The antibody covers a patch of strands and loops, edged by a short helix, on a carbohydrate-binding protein from a Bacillota bacterium. Hydrophobic side chains share this surface with both acidic and basic ones.

The target sequence is: MFKNGVLTPDMVSQGEPVTVEYDGLLSRCGADHIYLHYGFDGWHDSRTIPMSHRPVAGYMATVVADGSEEVNFCFKDSANNWDNNSGWNWNCKIK

The starting antibody Fv is: VH: QVQLLESGAVLARPGTSVKISCKASGFTLTDYSMHWVKQRPGQGLEWIGGNDAGLGETMYDPKFQGRVTITADTSTSTVFMELSSLRSEDTAVYYCARRLLSLLDYWGQGTLVTVSS VL: DIQMTQSPSSLSASVGDRVTITCKASQDIIKLLSWYQQKPEKAPKSLIYYADNLADGVPSRFSGSGSGTDYTLTISSLQPEDFATYYCLQFGNDPWTFGGGTKVEIK

In silico complex, binder last:
């Protein structure tokens, strides 16, 4: 699924890795550090991890789909600016 | 709506340089990275490098490092590739392409560069 | 560098056949792989991104699959317009590398 500078799979199997790519608002405004904030099944067990930056390739992180219904995402920079898809966030379904 | 229009074919001699262009329309150049891909006659595709004009970033395949320069002019929405010290194996079609995350979603028509002595 | 081994290098098939093309990476590329179609003297056209997602406007007879090092492009029922050369491209590590291509010819 591609939406607003984010690419994730639409659906993954429980326990499988999910690769999230980001080239959205925070990246385009020149943030030097971007973090993936994610949780499960309505933001349970949420955590924040650094994303890896590659020149001309944007940001990426890989997480494990440890929920039962969905993985929820948004992004932040080191200055506590958030990109939450205008409040909608992003998700990937877990099957 | 998105178009990438490349400059015309070039005939060059070994040891010289060539600079080819890729004019973008239908999108804001500073929102995407732009990439160059080489294809020798009858052969496959090879990534050369890319430029992100919005972030001021450039990256090259090490095989081309030192001979290739990729630049952008945002005022004309144009990306350039300059290849120096030309050799016969540089005879190829050169494509520009726009990157959308893990996809090269739009491609130019290609520029044939012919290097002959 | 990640080596992409694409197979077969060529194949002959009839209209209506199921065609399968594979790319094998020398290391895990975490599904950061795209597929392209190229017709003679034309630029490549995007087909698949993130291993298994159809690009806009691509017919549903095309599908992608795979994870880790092994990836597959499938054409479920080959059409006359599908005779072309197909390439995979990995974005898992720089430099980005294409497979060697698969030429699909009419039998």

Numbering runs sequentially along each chain, not by an antibody scheme, and antibody residues are marked heavy or light. The structures here are generated by a model, and every effect on binding is calculated from them rather than measured.

At the start, the first two heavy loops meet target Arg28 and Val56. The third reaches target Phe2, Val6, Leu7 and Glu21, while the light chain covers target Pro9, Thr19, Arg54 and Met60.

## Heavy 55 and light 30

What do heavy Leu55Lys and light Ile30Met do together? They are predicted to improve binding, and this design becomes the running best. Where leucine only grazes the target, the lysine, in the second heavy loop, forms a salt bridge with target Asp23 and a hydrogen bond to Ser27. That probably outweighs its closeness to the positive target Arg28. The methionine gives up isoleucine's packing on target Met60, though neither swap is tested alone.

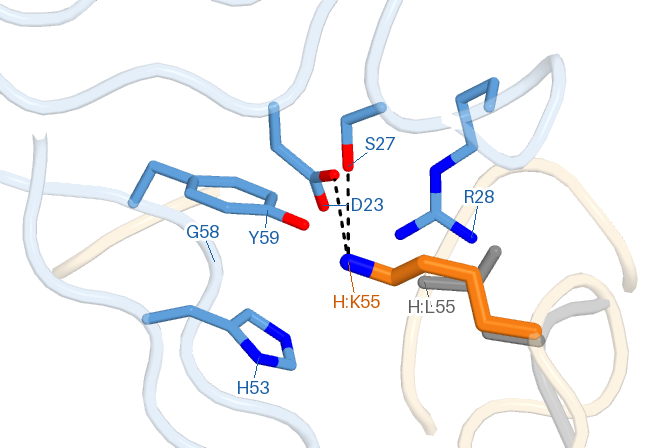
Heavy Leu55Lys is shown with the old side chain gray, the new one orange, and target residues including Asp23, Ser27 and Arg28 blue. In every panel, a dashed line is a polar contact in that particular model; some don't hold up in repeat predictions, and the text doesn't count them.

## Heavy 33 and 55

How does a design with heavy Ser33Pro and heavy Lys55Thr fare? It is expected to be a weaker binder. Proline still rests against target Val56 but has no hydroxyl to bond with its backbone. Threonine, short and neutral, loses the lysine's links to target Asp23 and Ser27.

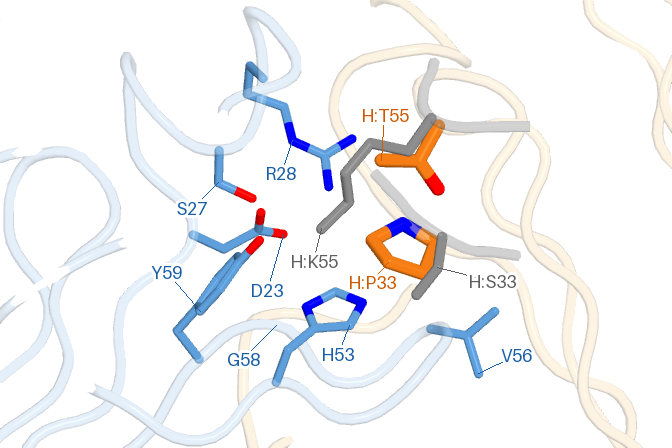
Heavy Ser33Pro and Lys55Thr appear with target Asp23, Ser27, Arg28 and Val56.

## Heavy 31 and 32

And heavy Asp31Asn with heavy Tyr32Phe, in the first heavy loop? Predicted binding is essentially unchanged, so the running best stays. Heavy 31 bonds to target Arg28 through its backbone, which asparagine supplies equally well, and either ring at heavy 32 only brushes that arginine.

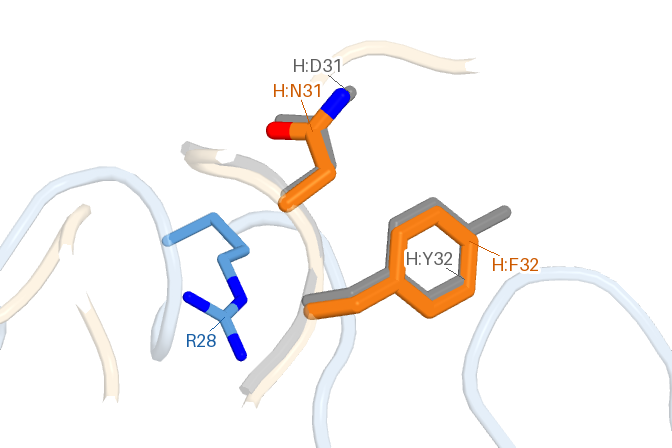
Heavy Asp31Asn and Tyr32Phe are drawn beside target Arg28.

## Heavy 101 and light 50

What follows from heavy Leu101Met and light Tyr50Glu? The pair is computed to be unfavorable. Methionine keeps most of leucine's contacts but loses target Phe2. In the second light loop, tyrosine lies along target Leu7, Thr8 and Pro9 and bonds to the Thr19 backbone. Glutamate merely leans on Thr19 and brings a negative charge near target Glu21, a likely repulsion.

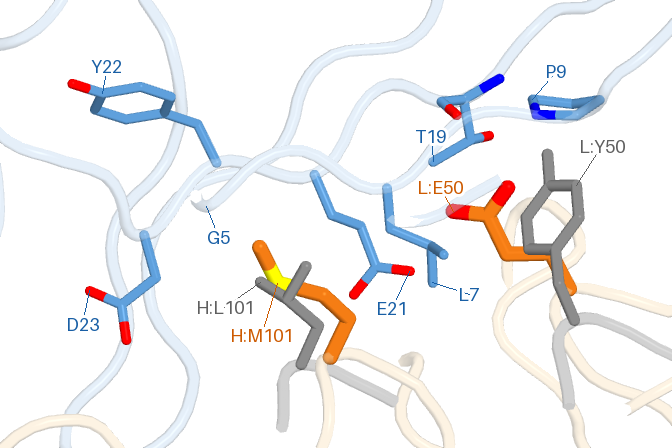
Heavy Leu101Met and light Tyr50Glu appear with target Leu7, Pro9, Thr19 and Glu21.

## Heavy 101 and 102

What if the third heavy loop takes Leu101Arg and Ser102Asn? The calculation disfavors this design. Arginine touches target Phe2 and Leu7 but lets go of Val6 and the stretch from Glu21 to Asp23, gaining no salt bridge with those acids. Asparagine fails to reproduce serine's hydrogen bond to target Glu21.

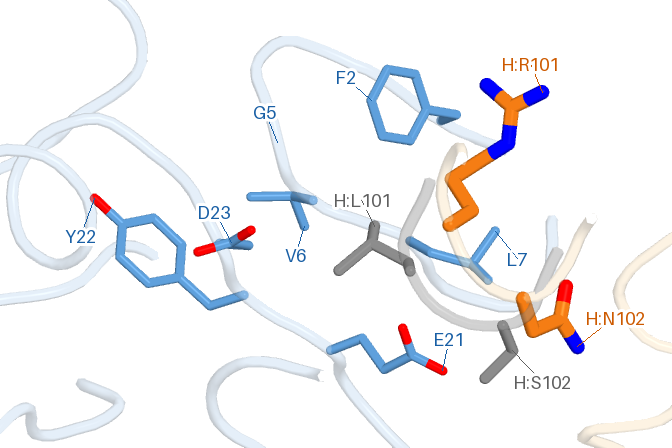
Heavy Leu101Arg and Ser102Asn are shown with target Phe2, Val6, Leu7 and Glu21.

## Heavy 32 and 99

Which way do heavy Tyr32Arg and heavy Arg99Asn move things? They are predicted to strengthen binding, and both enter the running best. The contacts do not explain why. Heavy 99 loses a salt bridge to target Glu21 and hydrogen bonds to the Val56 and Ala57 backbone, while heavy 32 still only skims target Arg28. Elsewhere, heavy Met59 gains contact with target Pro55, but light Trp96 leaves Val56.

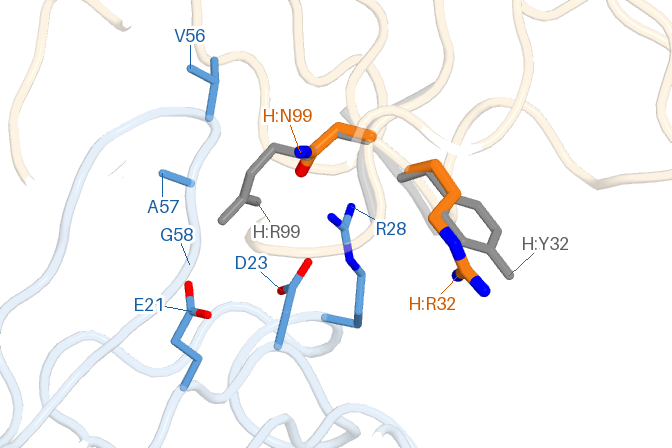
Heavy Tyr32Arg and Arg99Asn appear with target Glu21, Arg28, Val56 and Ala57.

## Heavy 32 and light 49

What happens when the reversal heavy Arg32Tyr accompanies light Tyr49Trp? This design is expected to be a much weaker binder. Heavy 32 stays at the fringe of target Arg28, and the tryptophan, at a framework position, adds target Met1 to the existing Leu7 contact. Neighboring light Tyr50 trades target Thr8 for Thr19, but nothing in these contacts accounts for so large a drop.

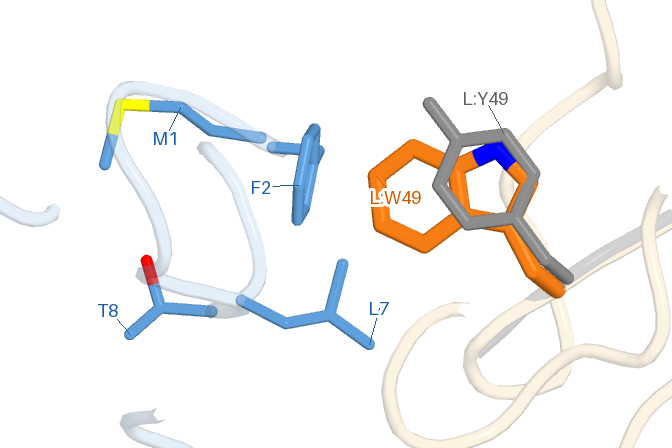
Light Tyr49Trp is drawn with target Met1, Phe2, Leu7 and Thr8.

## Proline and arginine in the third heavy loop

How about heavy Leu101Pro with heavy Ser102Arg? Together they are predicted to impair binding severely. Of leucine's broad footprint, proline retains only target Leu7. Arginine replaces serine's hydrogen bond with a salt bridge to target Glu21, but also approaches the positive target Arg54. Lost packing and repulsion plausibly outweigh the new attraction.

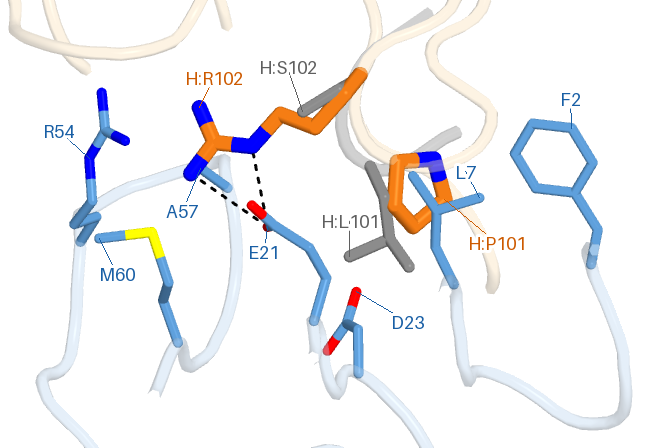
Heavy Leu101Pro and Ser102Arg appear with target Phe2, Leu7, Glu21 and Arg54.

## Light 50 and 92

Do light Tyr50Ser and light Gly92Thr help or hurt? They are predicted to weaken binding. Serine finds a hydrogen bond to target Glu21, but surrenders the ring's packing on Thr8 and Pro9 and the bond to the Thr19 backbone, probably a poor exchange. Light 92 hardly engages target Arg54 either way.

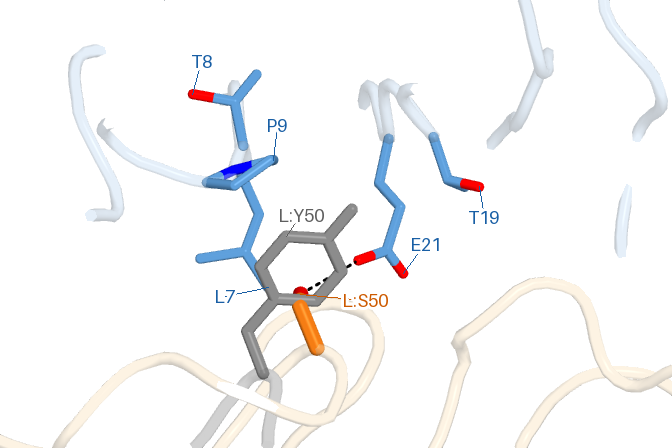
Light Tyr50Ser is shown with target Thr8, Pro9, Thr19 and Glu21.

## Phenylalanine and aspartate in the third heavy loop

What should we expect from heavy Leu101Phe and heavy Ser102Asp? The result is computed to be unfavorable. Phenylalanine keeps leucine's partners and adds target Gly5 and Tyr22. Aspartate, however, puts an acid beside target Glu21, where serine offers a hydrogen bond. Repulsion is a reasonable suspect, although a ring that touches more need not fit better.

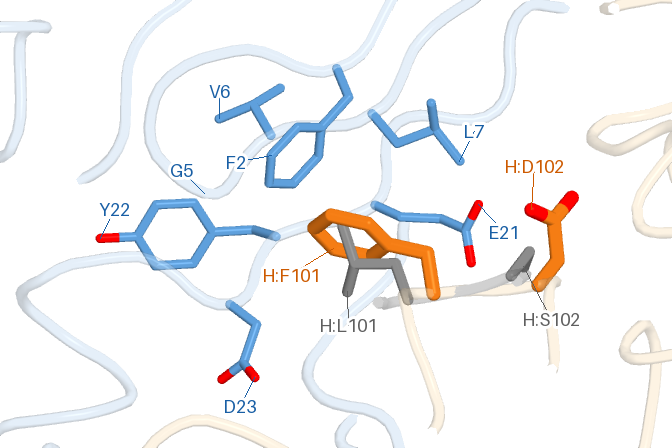
Heavy Leu101Phe and Ser102Asp appear with target Phe2, Gly5, Glu21 and Tyr22.

## Asparagine and aspartate in the light chain

Where do light Tyr50Asn and light Gly92Asp lead? This design is disfavored by the calculation. The aspartate's backbone gains a hydrogen bond to target Arg54, but asparagine makes only glancing contact with target Thr8, Pro9 and Thr19. It seems too short to do the tyrosine's work.

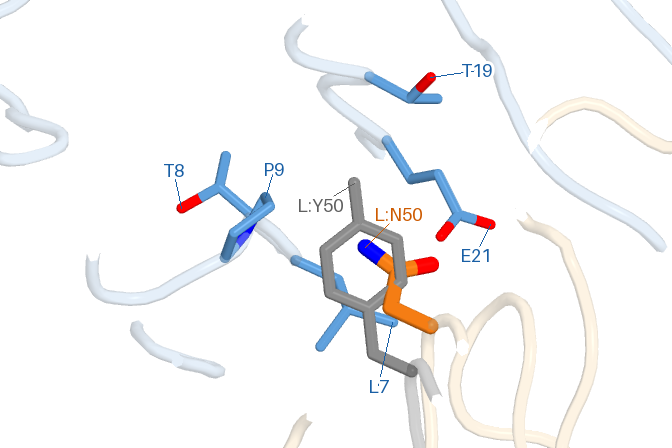
Light Tyr50Asn is drawn with target Thr8, Pro9 and Thr19.

## Heavy 33 and light 50

What comes of heavy Ser33Val with light Tyr50Asp? The combination is computed to be strongly unfavorable. Valine stays against target Val56 but cannot bond to its backbone as serine does. Aspartate abandons the tyrosine's contacts and sits near the like charge of target Glu21, so both chains may pay a price.

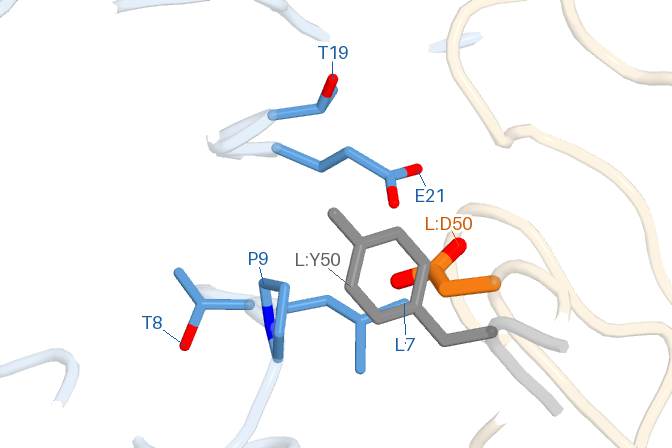
Light Tyr50Asp appears with target Pro9, Thr19 and Glu21.

## Valine at heavy 101, serine at light 50

And if heavy Leu101Val joins light Tyr50Ser? We get what is expected to be a far weaker binder. The shorter valine loses target Val6 and Asp23, and serine forfeits tyrosine's hold on target Thr8, Pro9 and Thr19. The drop exceeds that of the earlier design with this serine, which casts suspicion on valine, although here the serine also lacks its bond to target Glu21.

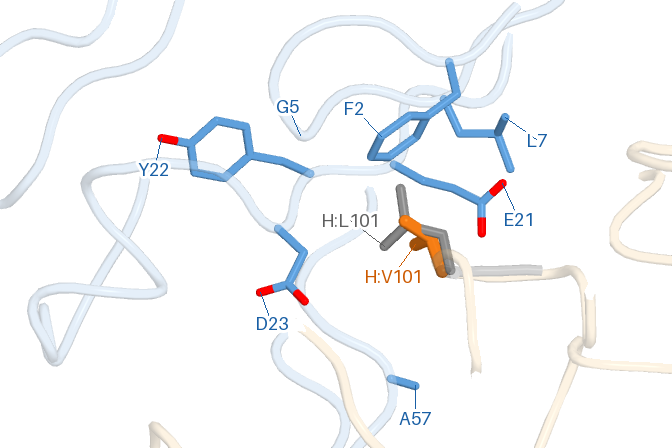
Heavy Leu101Val is shown with target Phe2, Leu7, Glu21 and Asp23.

## Heavy 55 and light 49

How do heavy Lys55Met and light Tyr49Arg compare with the running best? They are predicted to impair binding. Methionine settles against target Arg28 and His53 but, lacking lysine's charged tip, loses the bonds to Asp23 and Ser27. The arginine keeps target Leu7 and adds Phe2, though a charge may suit those hydrophobic neighbors poorly.

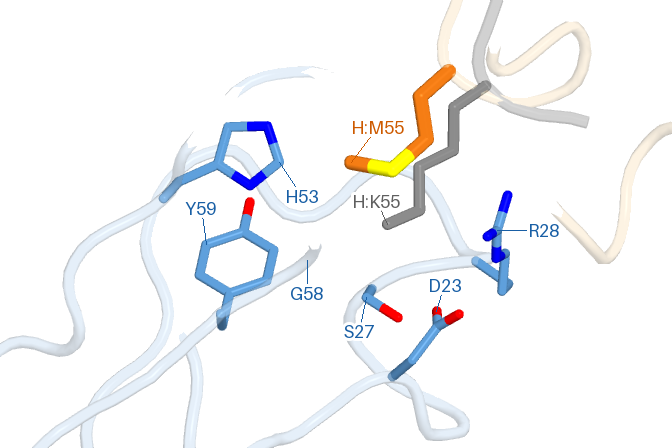
Heavy Lys55Met appears with target Asp23, Ser27, Arg28 and His53.

## Heavy 50 and light 32

What is the effect of heavy Gly50Leu and light Leu32Asn? The calculation disfavors them, and the antibody shifts on the target. The new leucine presses on target Val56 while heavy Ser33 and His35 lose it, suggesting that glycine leaves needed room. Light 32 exchanges packing on target Thr19 and Glu21 for contact and a hydrogen bond with Arg54.

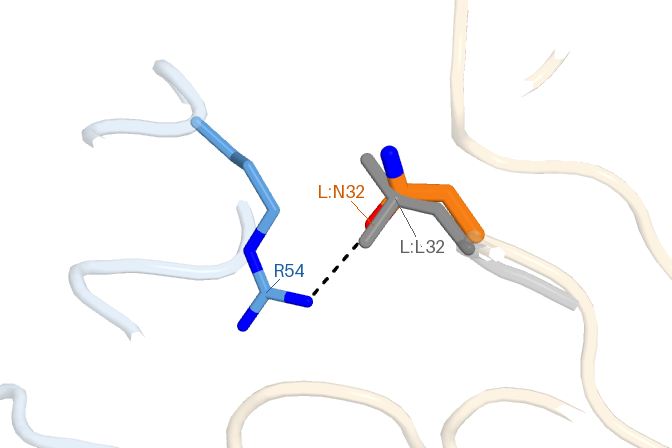
Light Leu32Asn is drawn beside target Arg54, with the old binder laid onto the new pose.

## Heavy 58 and light 53

What about heavy Thr58Arg with light Asn53Tyr? This design is expected to be a stronger binder and becomes the running best. Asparagine scarcely reaches the target, whereas tyrosine lies against target Pro9 and Asp10 and bonds to the Asp10 backbone. Heavy Leu103 also picks up target Phe2. Heavy 58 remains peripheral to target Val56, so tyrosine is the likelier contributor, though it is not tested alone.

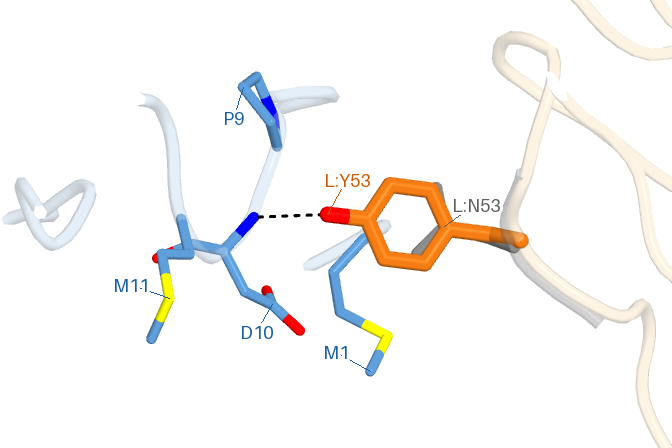
Light Asn53Tyr appears with target Met1, Pro9, Asp10 and Met11.

## Heavy 102 and light 49

How does the interface take heavy Ser102His and light Tyr49Arg? They are predicted to weaken binding greatly. Histidine preserves the hydrogen bond to target Glu21 but adds bulk against it. Arginine holds target Leu7 while losing the tyrosine's contacts with Met1 and Phe2. Light Tyr50 also loses its bond to target Thr19, suggesting that the disturbance spreads.

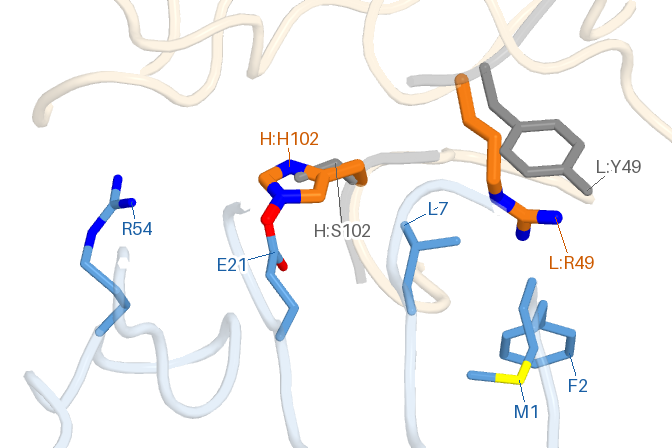
Heavy Ser102His and light Tyr49Arg are shown with target Met1, Phe2, Leu7 and Glu21.

## Heavy 55 and light 53

What do heavy Lys55Thr and light Tyr53Arg bring? They are computed to be unfavorable. Arginine gains a salt bridge with target Asp10 but gives up its backbone and the packing on Pro9. Threonine again loses the bonds to target Asp23 and Ser27, so either swap could be responsible.

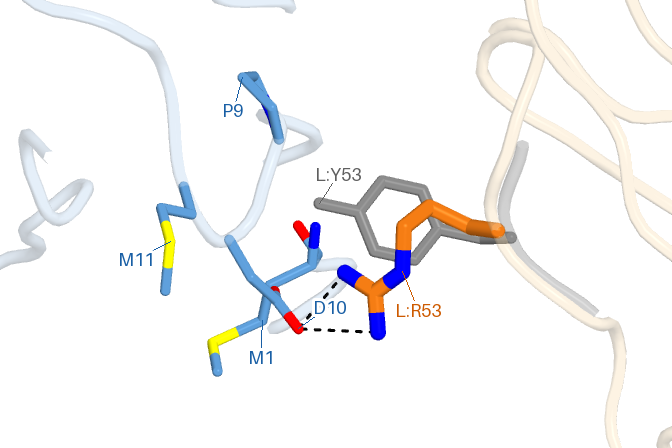
Light Tyr53Arg is drawn with target Pro9 and Asp10.

## What the predictions favor

The best design overall carries heavy Tyr32Arg, Leu55Lys, Thr58Arg and Arg99Asn with light Ile30Met and Asn53Tyr. It is expected to be a much stronger binder than the start, and its interface is modelled with confidence.

Its sequence is: VH: QVQLLESGAVLARPGTSVKISCKASGFTLTDRSMHWVKQRPGQGLEWIGGNDAGKGERMYDPKFQGRVTITADTSTSTVFMELSSLRSEDTAVYYCARNLLSLLDYWGQGTLVTVSS VL: DIQMTQSPSSLSASVGDRVTITCKASQDIMKLLSWYQQKPEKAPKSLIYYADYLADGVPSRFSGSGSGTDYTLTISSLQPEDFATYYCLQFGNDPWTFGGGTKVEIK

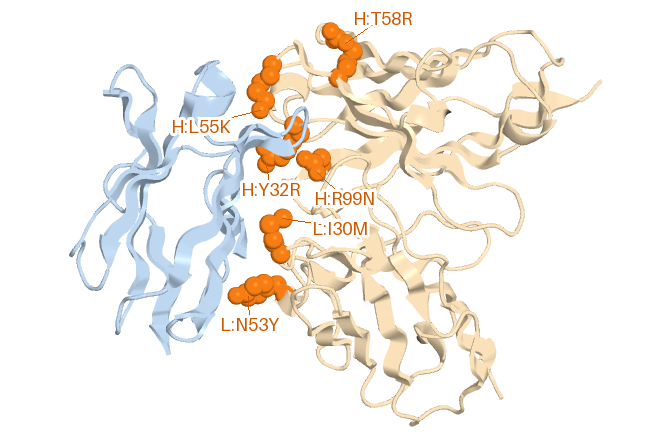
The whole final complex shows the target pale blue, the binder pale orange, and side chains that differ from the start as orange spheres.

So what does this target want? Because the swaps come in pairs, each preference is an inference. Over target Phe2, Val6 and Leu7, the predictions favor leucine at heavy 101, beside a small, neutral serine at heavy 102 that bonds to target Glu21. They favor tyrosines at light 49, 50 and 53, whose rings cover the target's N-terminal stretch, with the latter two also bonding to its backbone.

At the helix, the calculation prefers a long, positive lysine at heavy 55, reaching target Asp23 and Ser27, while heavy Asp52 pairs with target Arg28. Around target Val56 it prefers small residues, serine at heavy 33 and glycine at heavy 50. Heavy Arg32 and Asn99 are favored together for reasons the contacts leave open.

The predictions argue against acids near target Glu21, bulk at heavy 102, and exchanging those tyrosines for small or charged residues. A new salt bridge is no guarantee of stronger predicted binding when packing and hydrogen bonds are lost along the way.